# Antibody variants against a bacterial Gfo/Idh/MocA-like oxidoreductase domain

Target, from a Gfo/Idh/MocA-like oxidoreductase N-terminal domain-containing protein: MNNKRLGIGFIGGGFITRFHIQSLLAVRDVDVIGVMSKTLKSAEESADLANQIGVGDNAKAYKSITDMIADPKINALWVCSPNFARIETFEEIANAISSGKR

Starting antibody Fv: VH: EVQLLESGGGLVQPGGSLRLSCAASGFTIGDYSMSWVRQAPGKGLEWVSSILSFEDLKYYADSVKGRFTISRDNSKNTLYLQMNSLRAEDTAVYYCARMPRTTSDSPEDDDVWGQGTTVTVSS VL: QAVLTQPASLSASPGASASLTCTLRSGLNVGRKRIYWYQQKPGSPPQYLLRYYSDSSKQQGSGVPSRFSGSKDASANAGILLISGLQSEDEADYYCMILDIAKWVFGGGTKLTVL

Predicted complex (target, then binder):
């Protein structure tokens, strides 16, 4: 029921992320909760877009995955970063889980 | 200093056209989503149109769709509102506004408003 | 069918506090909305005061005195602008706003009189 809402944290703040955010207009019961990017400005622009078009639930920008996944509204991650960065990204997620942040 | 200055208002007959301009200074207009908001005499604030920083996506109030066109020229750092088929109910002060960024606490990203330009549509 | 409802007027004495409400219509949840507040004096454009989502997600406008603050009343489905220590220059029209798909949705405004 209402507990079925998907709370997305995006990993990557570039054009691909913003394209997917725009596509979420056609999807029900999904909220953008966070966008993470090493370039904070790109994460801010993407989270701001989500809020402006109504698919964000107070979406915020982050520079680290650890800080982003601490938000209890996030229950899904969407990885939009390059392949080589994915290994470092999965290590950061794993470290955050082992530290008890998730 | 961040500023917005509207121009192009005036008296026009019903069915006429006007083009409003909003010159921006102190920031790059293409980096922000921008809006027009109007206020009829003695009335509240009414959103008219927005142009987003992402892909220049454009949105219009139902009352102006098909008659008004928002645009900007980044080389002139200027926002425009082309108003066609004007009606008496379009009479208002028109404000240019920079939409706030929702994800920044920096005062640099707060919304900014111009002084307004008056449009009067009367026979 | 107004999306945001504000009382048309409110009076309060100098030095007192004024609590301005912005009630969302049925079907909207104030807990999921960022509420923006604006002050407008006669002959002037609106000026941004503050926005409030939660105590951990809020922002004061540049140069806005700390006696202006935002909050929410979840049971009333309303955003709140609190102005403490009222001064004569606080006499103005006050608008609340939410963003809805690139659209600025304004309340009807409250005229605050400081007597």
């Amino acid at each position: 029921m209402n507990n079925k809402r998907l709370g997305i944290g995006f990993i990557g703040g570039g054009f691909i992320t913003r394209f997917h955010i725009q596509s979420l207009l056609a999807v029900r019961d999904v909220d953008v909760i966070g966008v993470m990017s090493k370039t904070l400005k790109s994460a801010e622009e993407s989270a701001d877009l989500a809020n402006q078009i109504g698919v964000g639930d107070n979406a915020k920008a982050y520079k680290s995955i650890t800080d982003m996944i601490a938000d209890p509204k996030i229950n899904a991650l969407w990885v939009c970063s390059p392949n080589f960065a994915r290994i470092e990204t999965f290590e950061e997620i794993a470290n955050a889980i082992s530290s008890g942040k998730r | 200093e961040v500023q917005l200055l509207e121009s192009g208002g005036g008296l026009v007959q019903p069915g006429g056209s006007l083009r409003l301009s909003c010159a921006a200074s102190g920031f790059t207009i293409g980096d922000y989503s921008m809006s027009w908001v109007r206020q009829a005499p003695g009335k509240g604030l009414e959103w008219v149109s927005s142009i987003l920083s992402f892909e220049d996506l454009k949105y219009y109030a139902d009352s102006v769709k098909g008659r008004f066109t928002i645009s900007r020229d980044n080389s002139k750092n200027t926002l425009y509102l082309q108003m066609n088929s004007l009606r008496a109910e379009d009479t208002a002060v028109y404000y240019c506004a920079r939409m706030p960024r929702t994800t920044s606490d920096s005062p640099e990203d707060d919304d900014v408003w111009g002084q307004g330009t008056t449009v009067t549509v009367s026979s | 069918q107004a999306v945001l409802t504000q009382p048309a007027s409110l009076s309060a004495s100098p030095g007192a506090s004024a609590s301005l409400t912005c009630t969302l219509r049925s079907g909207l949840n104030v807990g999921r909305k960022r509420i923006y507040w604006y002050q407008q004096k006669p002959g002037s454009p609106p000026q941004y005061l503050l926005r409030y989502y939660s105590d951990s997600s809020k922002q004061q406008g540049s140069g806005v005195p700390s006696r202006f603050s935002g909050s929410k009343d979840a049971s009333a489905n309303a955003g709140i602008l609190l102005i403490s220590g009222l001064q004569s220059e606080d006499e103005a029209d006050y608008y609340c706003m939410i963003l809805d798909i690139a659209k600025w949705v304004f309340g009807g405004g409250t005229k605050l009189t400081v007597l």

The site centred on a target helix running through E44, D48, N51, Q52 and I53. Beside it lay a second helix carrying F15, R18 and Q22, and a loop carrying D57 and N58. Antibody residues are marked HC or LC and numbered sequentially along each chain; unmarked residues are the target's. All structures, and every gain, loss or tie, were computed rather than measured.

At the start, HC S33 hydrogen-bonded to Q52, CDR-H3 lay against D48 and its neighbours, and HC F54 rested on the second helix. CDR-L1 and CDR-L2 faced the loop.

## CDR-L3 and CDR-H2 at the end of the central helix

Step 1 was LC L99I, in CDR-L3, where the leucine had no lasting contact with the target. The variant scored above the starting design and became the parent, the design on which further changes were made. The isoleucine lay against Q52, I53 and G54. HC F54, HC Y59 and HC M99 gained packing on F19, L25 and Q52 respectively, while the LC R32 salt bridge to D57 and the LC A102 backbone bond to Q52 disappeared. Branching nearer the backbone probably suited the end of the helix.

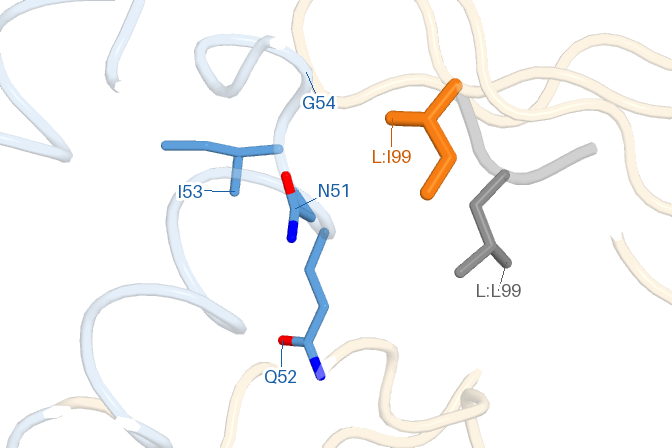
LC L99I beside N51, Q52, I53 and G54, with the old side chain gray, the new one orange and target residues blue. Each close-up shows one of several predicted models, with close polar atoms joined by dashes; some don't hold up in repeat predictions, and the text doesn't count them.

Step 2, HC L52V, shortened a CDR-H2 leucine that only grazed L49, Q52 and I53. It scored about level with the parent and was not kept. Valine brushed the same residues, suggesting that either modest hydrophobic side chain could occupy this space.

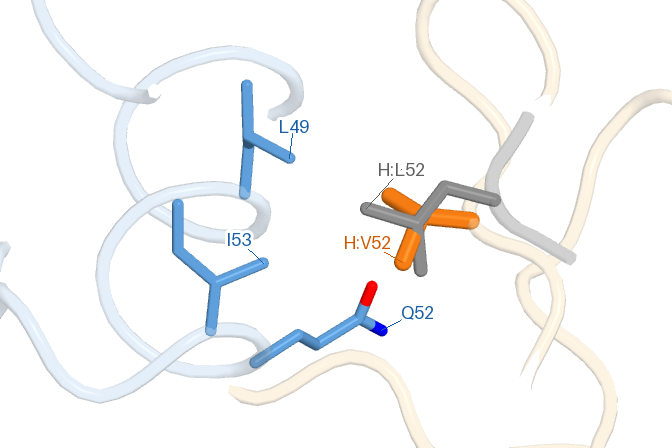
HC L52V with L49, Q52 and I53.

## CDR-L2 and CDR-H2 on the flanks

In step 3, LC Y53R replaced a CDR-L2 tyrosine that hydrogen-bonded to D57 and K73 and lay against D57 and N58. The result was a far poorer predicted binder. Arginine formed a salt bridge with D57 but brought its positive charge close to K73, and LC R32 lost its packing on D57. Repulsion from the lysine, together with loss of the ring, likely outweighed the new ion pair.

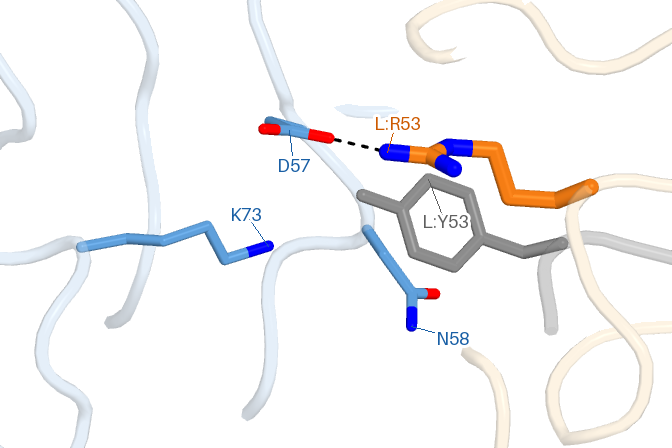
LC Y53R with D57, N58 and K73.

Step 4 made HC Y59N, at a CDR-H2 tyrosine resting on L25. This scored below the parent. Asparagine found no stable partner, and LC A102 also lost contact with L25, while LC R32 traded packing on D57 for a salt bridge. A short polar side chain was presumably a poor cover for the target's leucine.

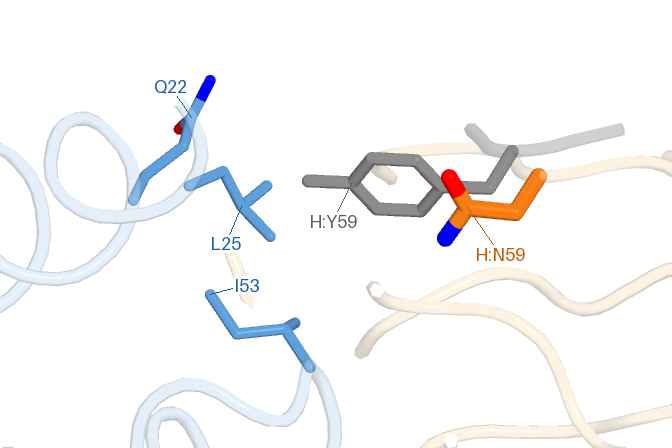
HC Y59N with Q22, L25 and I53.

Step 5, LC Y53M, returned to the tyrosine that touched D57, N58 and K73. The methionine variant was a poorer predicted binder than the parent. It still packed against N58 but made neither hydrogen bond, and LC R32 again switched to a salt bridge with D57. The smaller penalty than with arginine fitted the idea that losing the tyrosine cost something and placing a positive charge near K73 cost more.

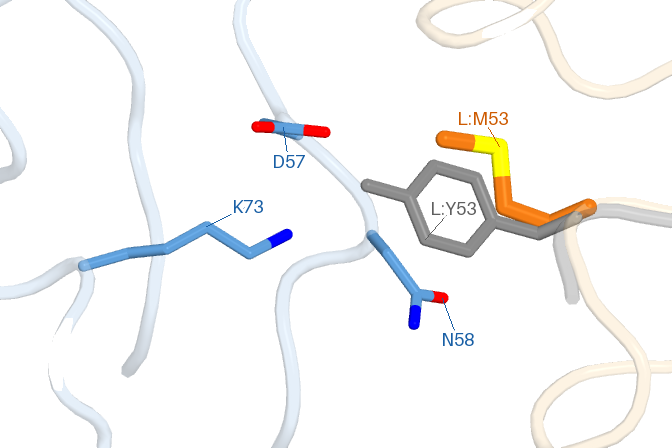
LC Y53M with D57, N58 and K73.

Step 6 was HC K58T, at a CDR-H2 lysine with no persistent target contact. The two designs scored about alike, and the parent stayed. Threonine did not engage the target either, which probably explained the indifference.

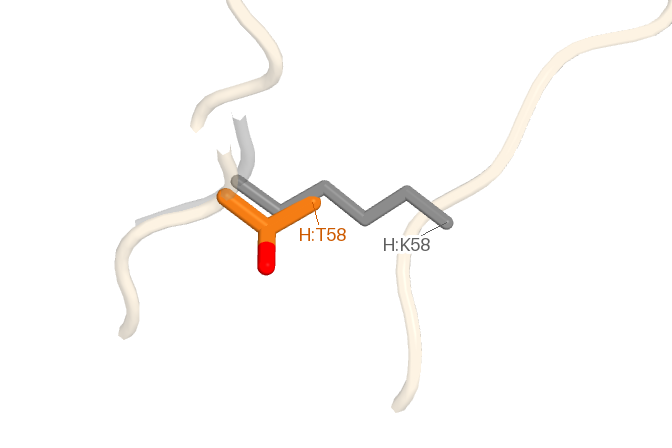
HC K58T, with no target residue near enough to draw.

## Around L25, Q52 and the second helix

Step 7 combined HC Y59V and LC A102F. The tyrosine had covered L25, while the CDR-L3 alanine had nestled against L25 and I53 and shared a backbone-to-backbone hydrogen bond with I53. The pair scored far below the parent. Valine made no lasting contact, and phenylalanine kept only the packing on I53. HC L57 also stopped packing against Q22, LC R32 against R5, and LC Y53 against D57. A large ring in an alanine-sized space may have pushed the chains apart, but its effect could not be separated from that of losing the tyrosine.

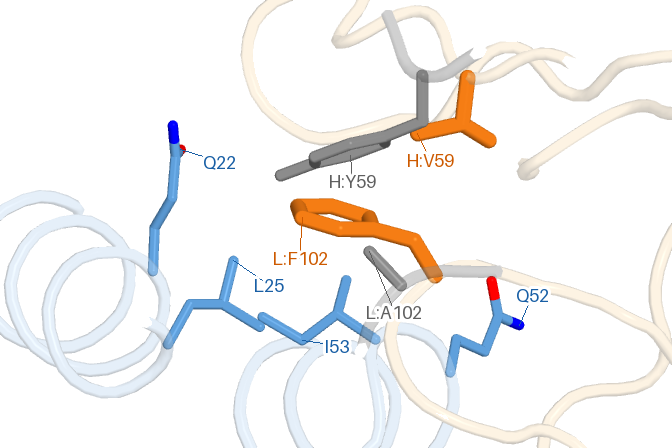
LC A102F and HC Y59V with Q22, L25, Q52 and I53.

Step 8 paired HC S33Y with LC R32E. The CDR-H1 serine had hydrogen-bonded to Q52; the CDR-L1 arginine had formed a salt bridge with D31 and lain against D57 and the like-charged R5. Together they gave a poorer predicted binder. The tyrosine packed against D48, L49 and Q52 and bonded to the L49 backbone, and the HC P100 backbone picked up Q52. The glutamate merely skimmed D57. Either crowding at the helix or loss of the arginine's contacts could have been responsible.

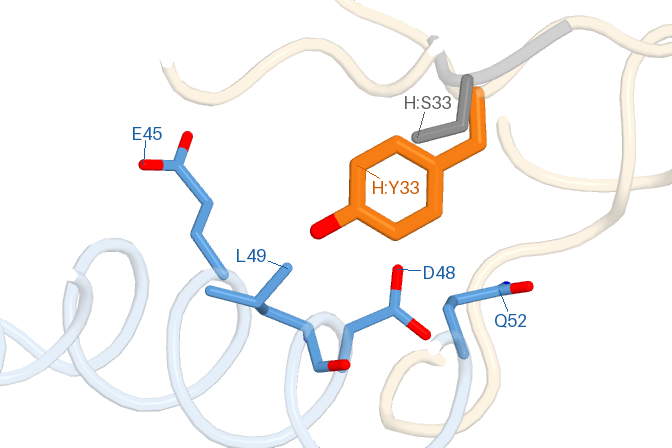
HC S33Y with E45, D48, L49 and Q52.

Step 9, HC F54Q, removed a CDR-H2 ring that sat against F15, R18, F19 and L49. The variant scored roughly even with the parent and was not carried forward. Glutamine only brushed R18, and the packing of HC Y59 on L25 and HC R101 on D48 was lost too. The contacts did not explain why shedding so much packing cost so little.

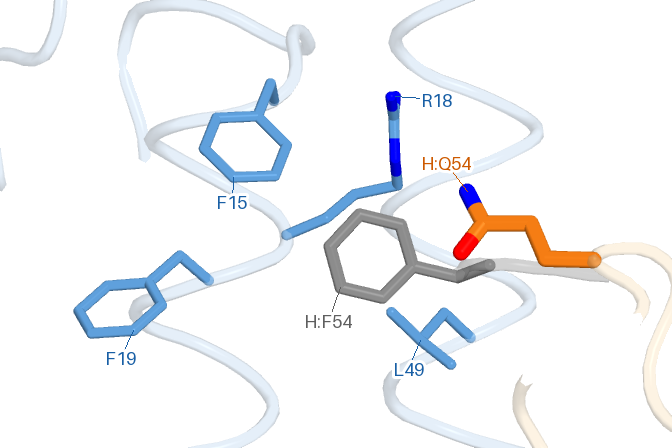
HC F54Q with F15, R18, F19 and L49.

Step 10 was LC I101N, at a CDR-L3 isoleucine in glancing contact with L25 and I53. It was a better predicted binder and became the new parent. Asparagine touched the same residues just as lightly, so the contacts offered no explanation. Possibly a polar side chain suited a position with so little target to bury against, or asparagine favoured the loop's shape.

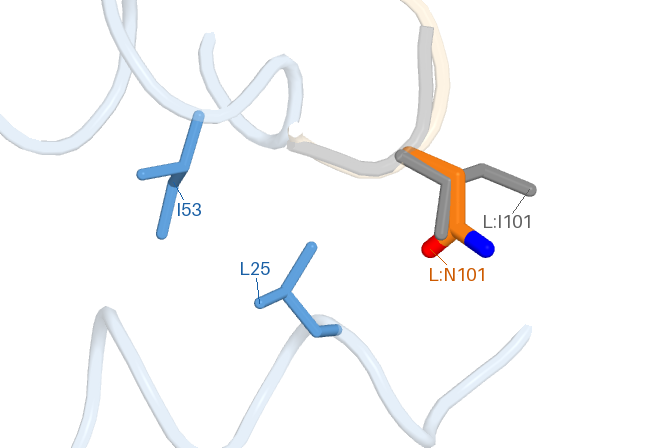
LC I101N with L25 and I53.

## The loops surrounding the central helix

In step 11, HC S53T added a methyl group to a CDR-H2 serine that had no regular target partner. It scored on a par with the parent, which was retained. Threonine likewise stayed clear of the target, and HC R101 lost its packing on D48 at no evident cost.

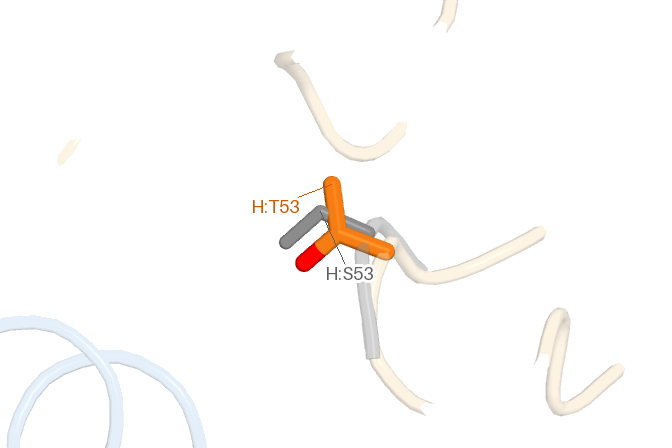
HC S53T, with no target residue within drawing range.

Step 12, HC L52K, revisited the leucine that lightly touched L49, Q52 and I53. This variant scored far below the parent. Lysine packed against Q52 and bonded to its backbone, and the HC P100 backbone gained a bond to Q52, but the one from HC S33 was lost. Since valine had been tolerated, the likely trouble was a long, charged side chain, partly shielded from water, disturbing the arrangement around Q52.

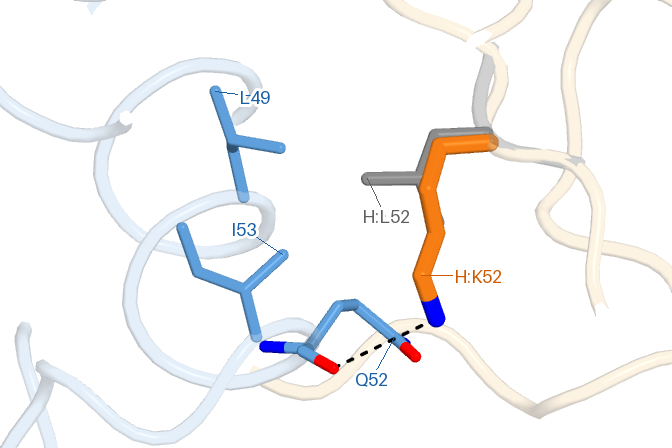
HC L52K with L49, Q52 and I53.

Step 13 brought HC D111E together with LC R34Q. The CDR-H3 aspartate had no sustained target contact, whereas the CDR-L1 arginine lay against N51 and hydrogen-bonded to N58. The double change scored above the parent, and both were carried forward. The glutamate remained off the target and the glutamine only grazed N58. The HC P100 backbone gained a bond to Q52, while HC T102 lost a hydrogen bond to D48 and its packing on N51, and HC Y59 came away from I53. CDR-H3 may have settled more favourably on the helix, though neither change was tested alone.

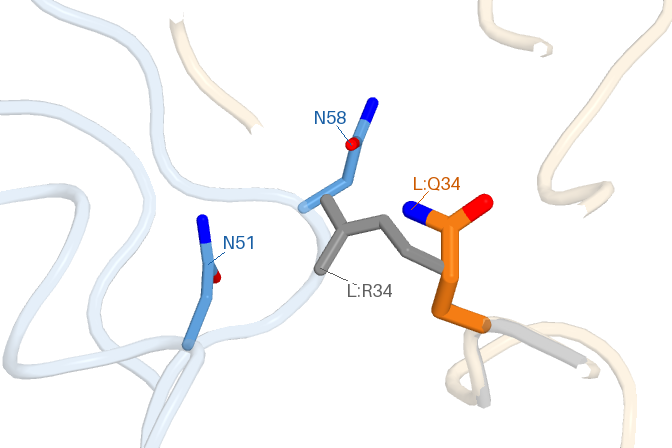
LC R34Q with N51 and N58.

Step 14 made HC S33R, at the serine bonded to Q52. It produced a far poorer predicted binder. Arginine kept a hydrogen bond to Q52 and added packing there, and the contacts that HC T102 and HC Y59 had just lost returned. However, HC T103 lost its backbone and side-chain bonds to D48, and HC R101 no longer packed there. The bulky residue apparently shifted CDR-H3, in keeping with the possible crowding by tyrosine in step 8.

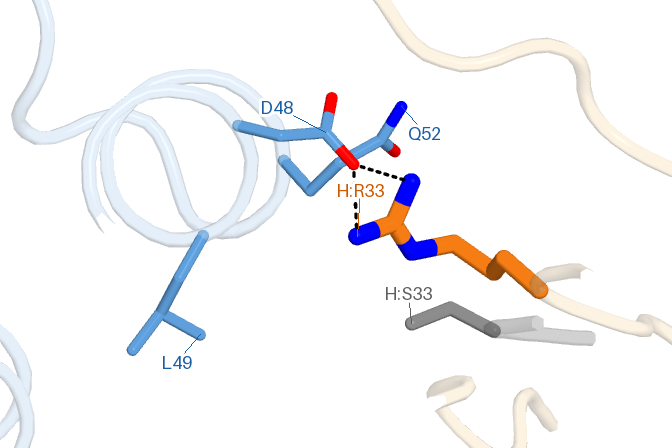
HC S33R with D48, L49 and Q52.

Step 15, HC P100R, replaced the CDR-H3 proline whose backbone bonded to Q52. The variant scored below the parent. Arginine lost that bond and scarcely reached D48 and Q52. The surrounding contacts shifted just as in step 14, including loss of the HC T103 bonds to D48. Proline's rigidity probably helped hold the loop in register with the helix.

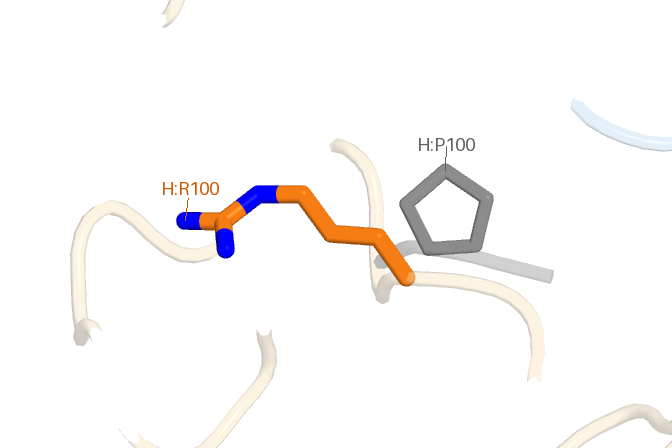
HC P100R, with no target residue close enough to show.

## The rim near Q22 and L25

Step 16 was HC L57N, at a CDR-H2 leucine lying against Q22. It scored about the same as the parent and was not adopted. Asparagine hardly touched Q22, but HC Y59 gained a hydrogen bond to that residue, which may have offset the lost packing.

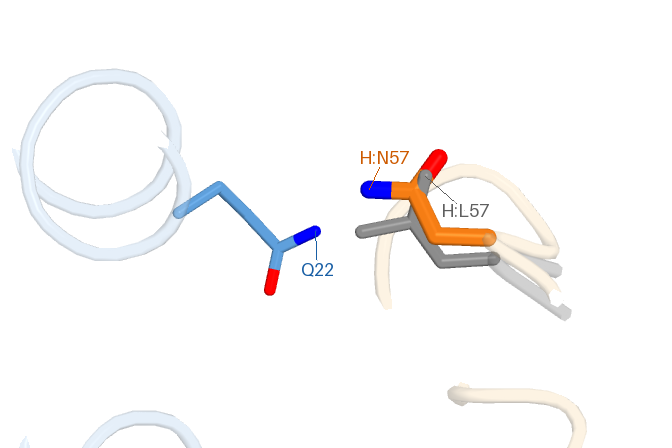
HC L57N with Q22.

Step 17, LC N101I, restored isoleucine where asparagine had been brushing L25 and I53. The result was a poorer predicted binder than the parent. The light contacts were unchanged and again gave no reason, but the preference for asparagine agreed with step 10.

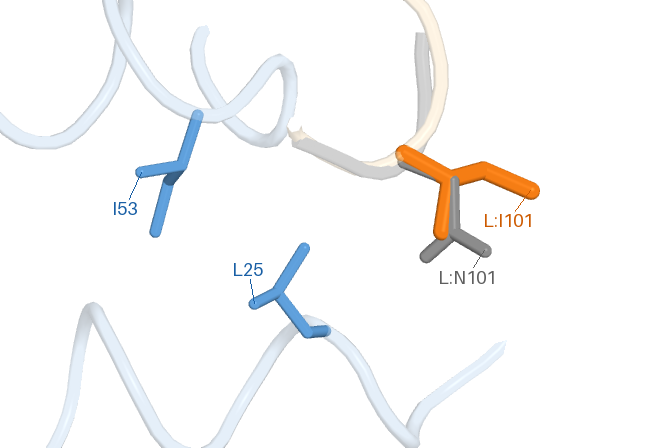
LC N101I with L25 and I53.

## The whole interface

The best design was the one from step 13, carrying LC L99I, LC I101N, LC R34Q and HC D111E. It scored far above the start, and its interface was predicted with confidence.

Its sequence: VH: EVQLLESGGGLVQPGGSLRLSCAASGFTIGDYSMSWVRQAPGKGLEWVSSILSFEDLKYYADSVKGRFTISRDNSKNTLYLQMNSLRAEDTAVYYCARMPRTTSDSPEDDEVWGQGTTVTVSS VL: QAVLTQPASLSASPGASASLTCTLRSGLNVGRKQIYWYQQKPGSPPQYLLRYYSDSSKQQGSGVPSRFSGSKDASANAGILLISGLQSEDEADYYCMIIDNAKWVFGGGTKLTVL

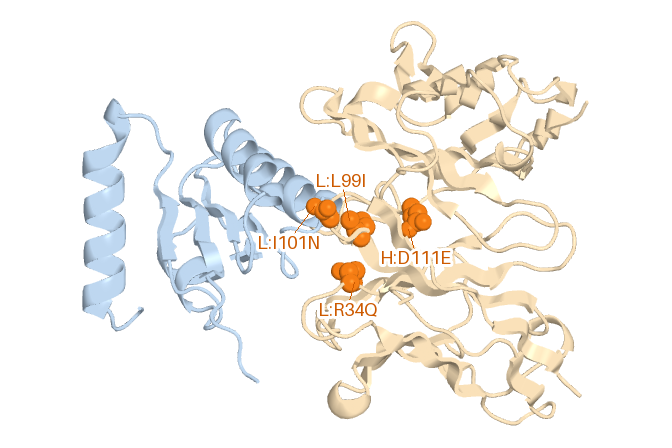
The final complex, with the target pale blue, the binder pale orange and side chains that differ from the start as orange spheres.

Along the central helix, the predictions favoured compact residues with well-placed hydrogen bonds: serine at HC 33 and proline at HC 100 for Q52, with HC T102 and HC T103, never varied themselves, holding N51 and D48. At the helix's end they favoured isoleucine at LC 99 and asparagine over isoleucine at LC 101. Alanine at LC 102 fitted against L25 and I53, although it was replaced only in a double change. Glutamine at LC 34 and glutamate at HC 111 were supported only as a pair.

On the flanks, tyrosine was preferred at HC 59, to cover L25, and at LC 53, where a neutral ring with a hydroxyl could serve both D57 and K73. HC 53, HC 54, HC 57 and HC 58 each tolerated the one substitution tried, and HC 52 accepted leucine or valine.

The predictions went against giving up either tyrosine, placing positive charge beside K73, and putting long, charged side chains around Q52 at HC 33, HC 52 or HC 100. Extra contacts with Q52 did not improve predicted binding when they came at the expense of the existing hydrogen bonds to the helix.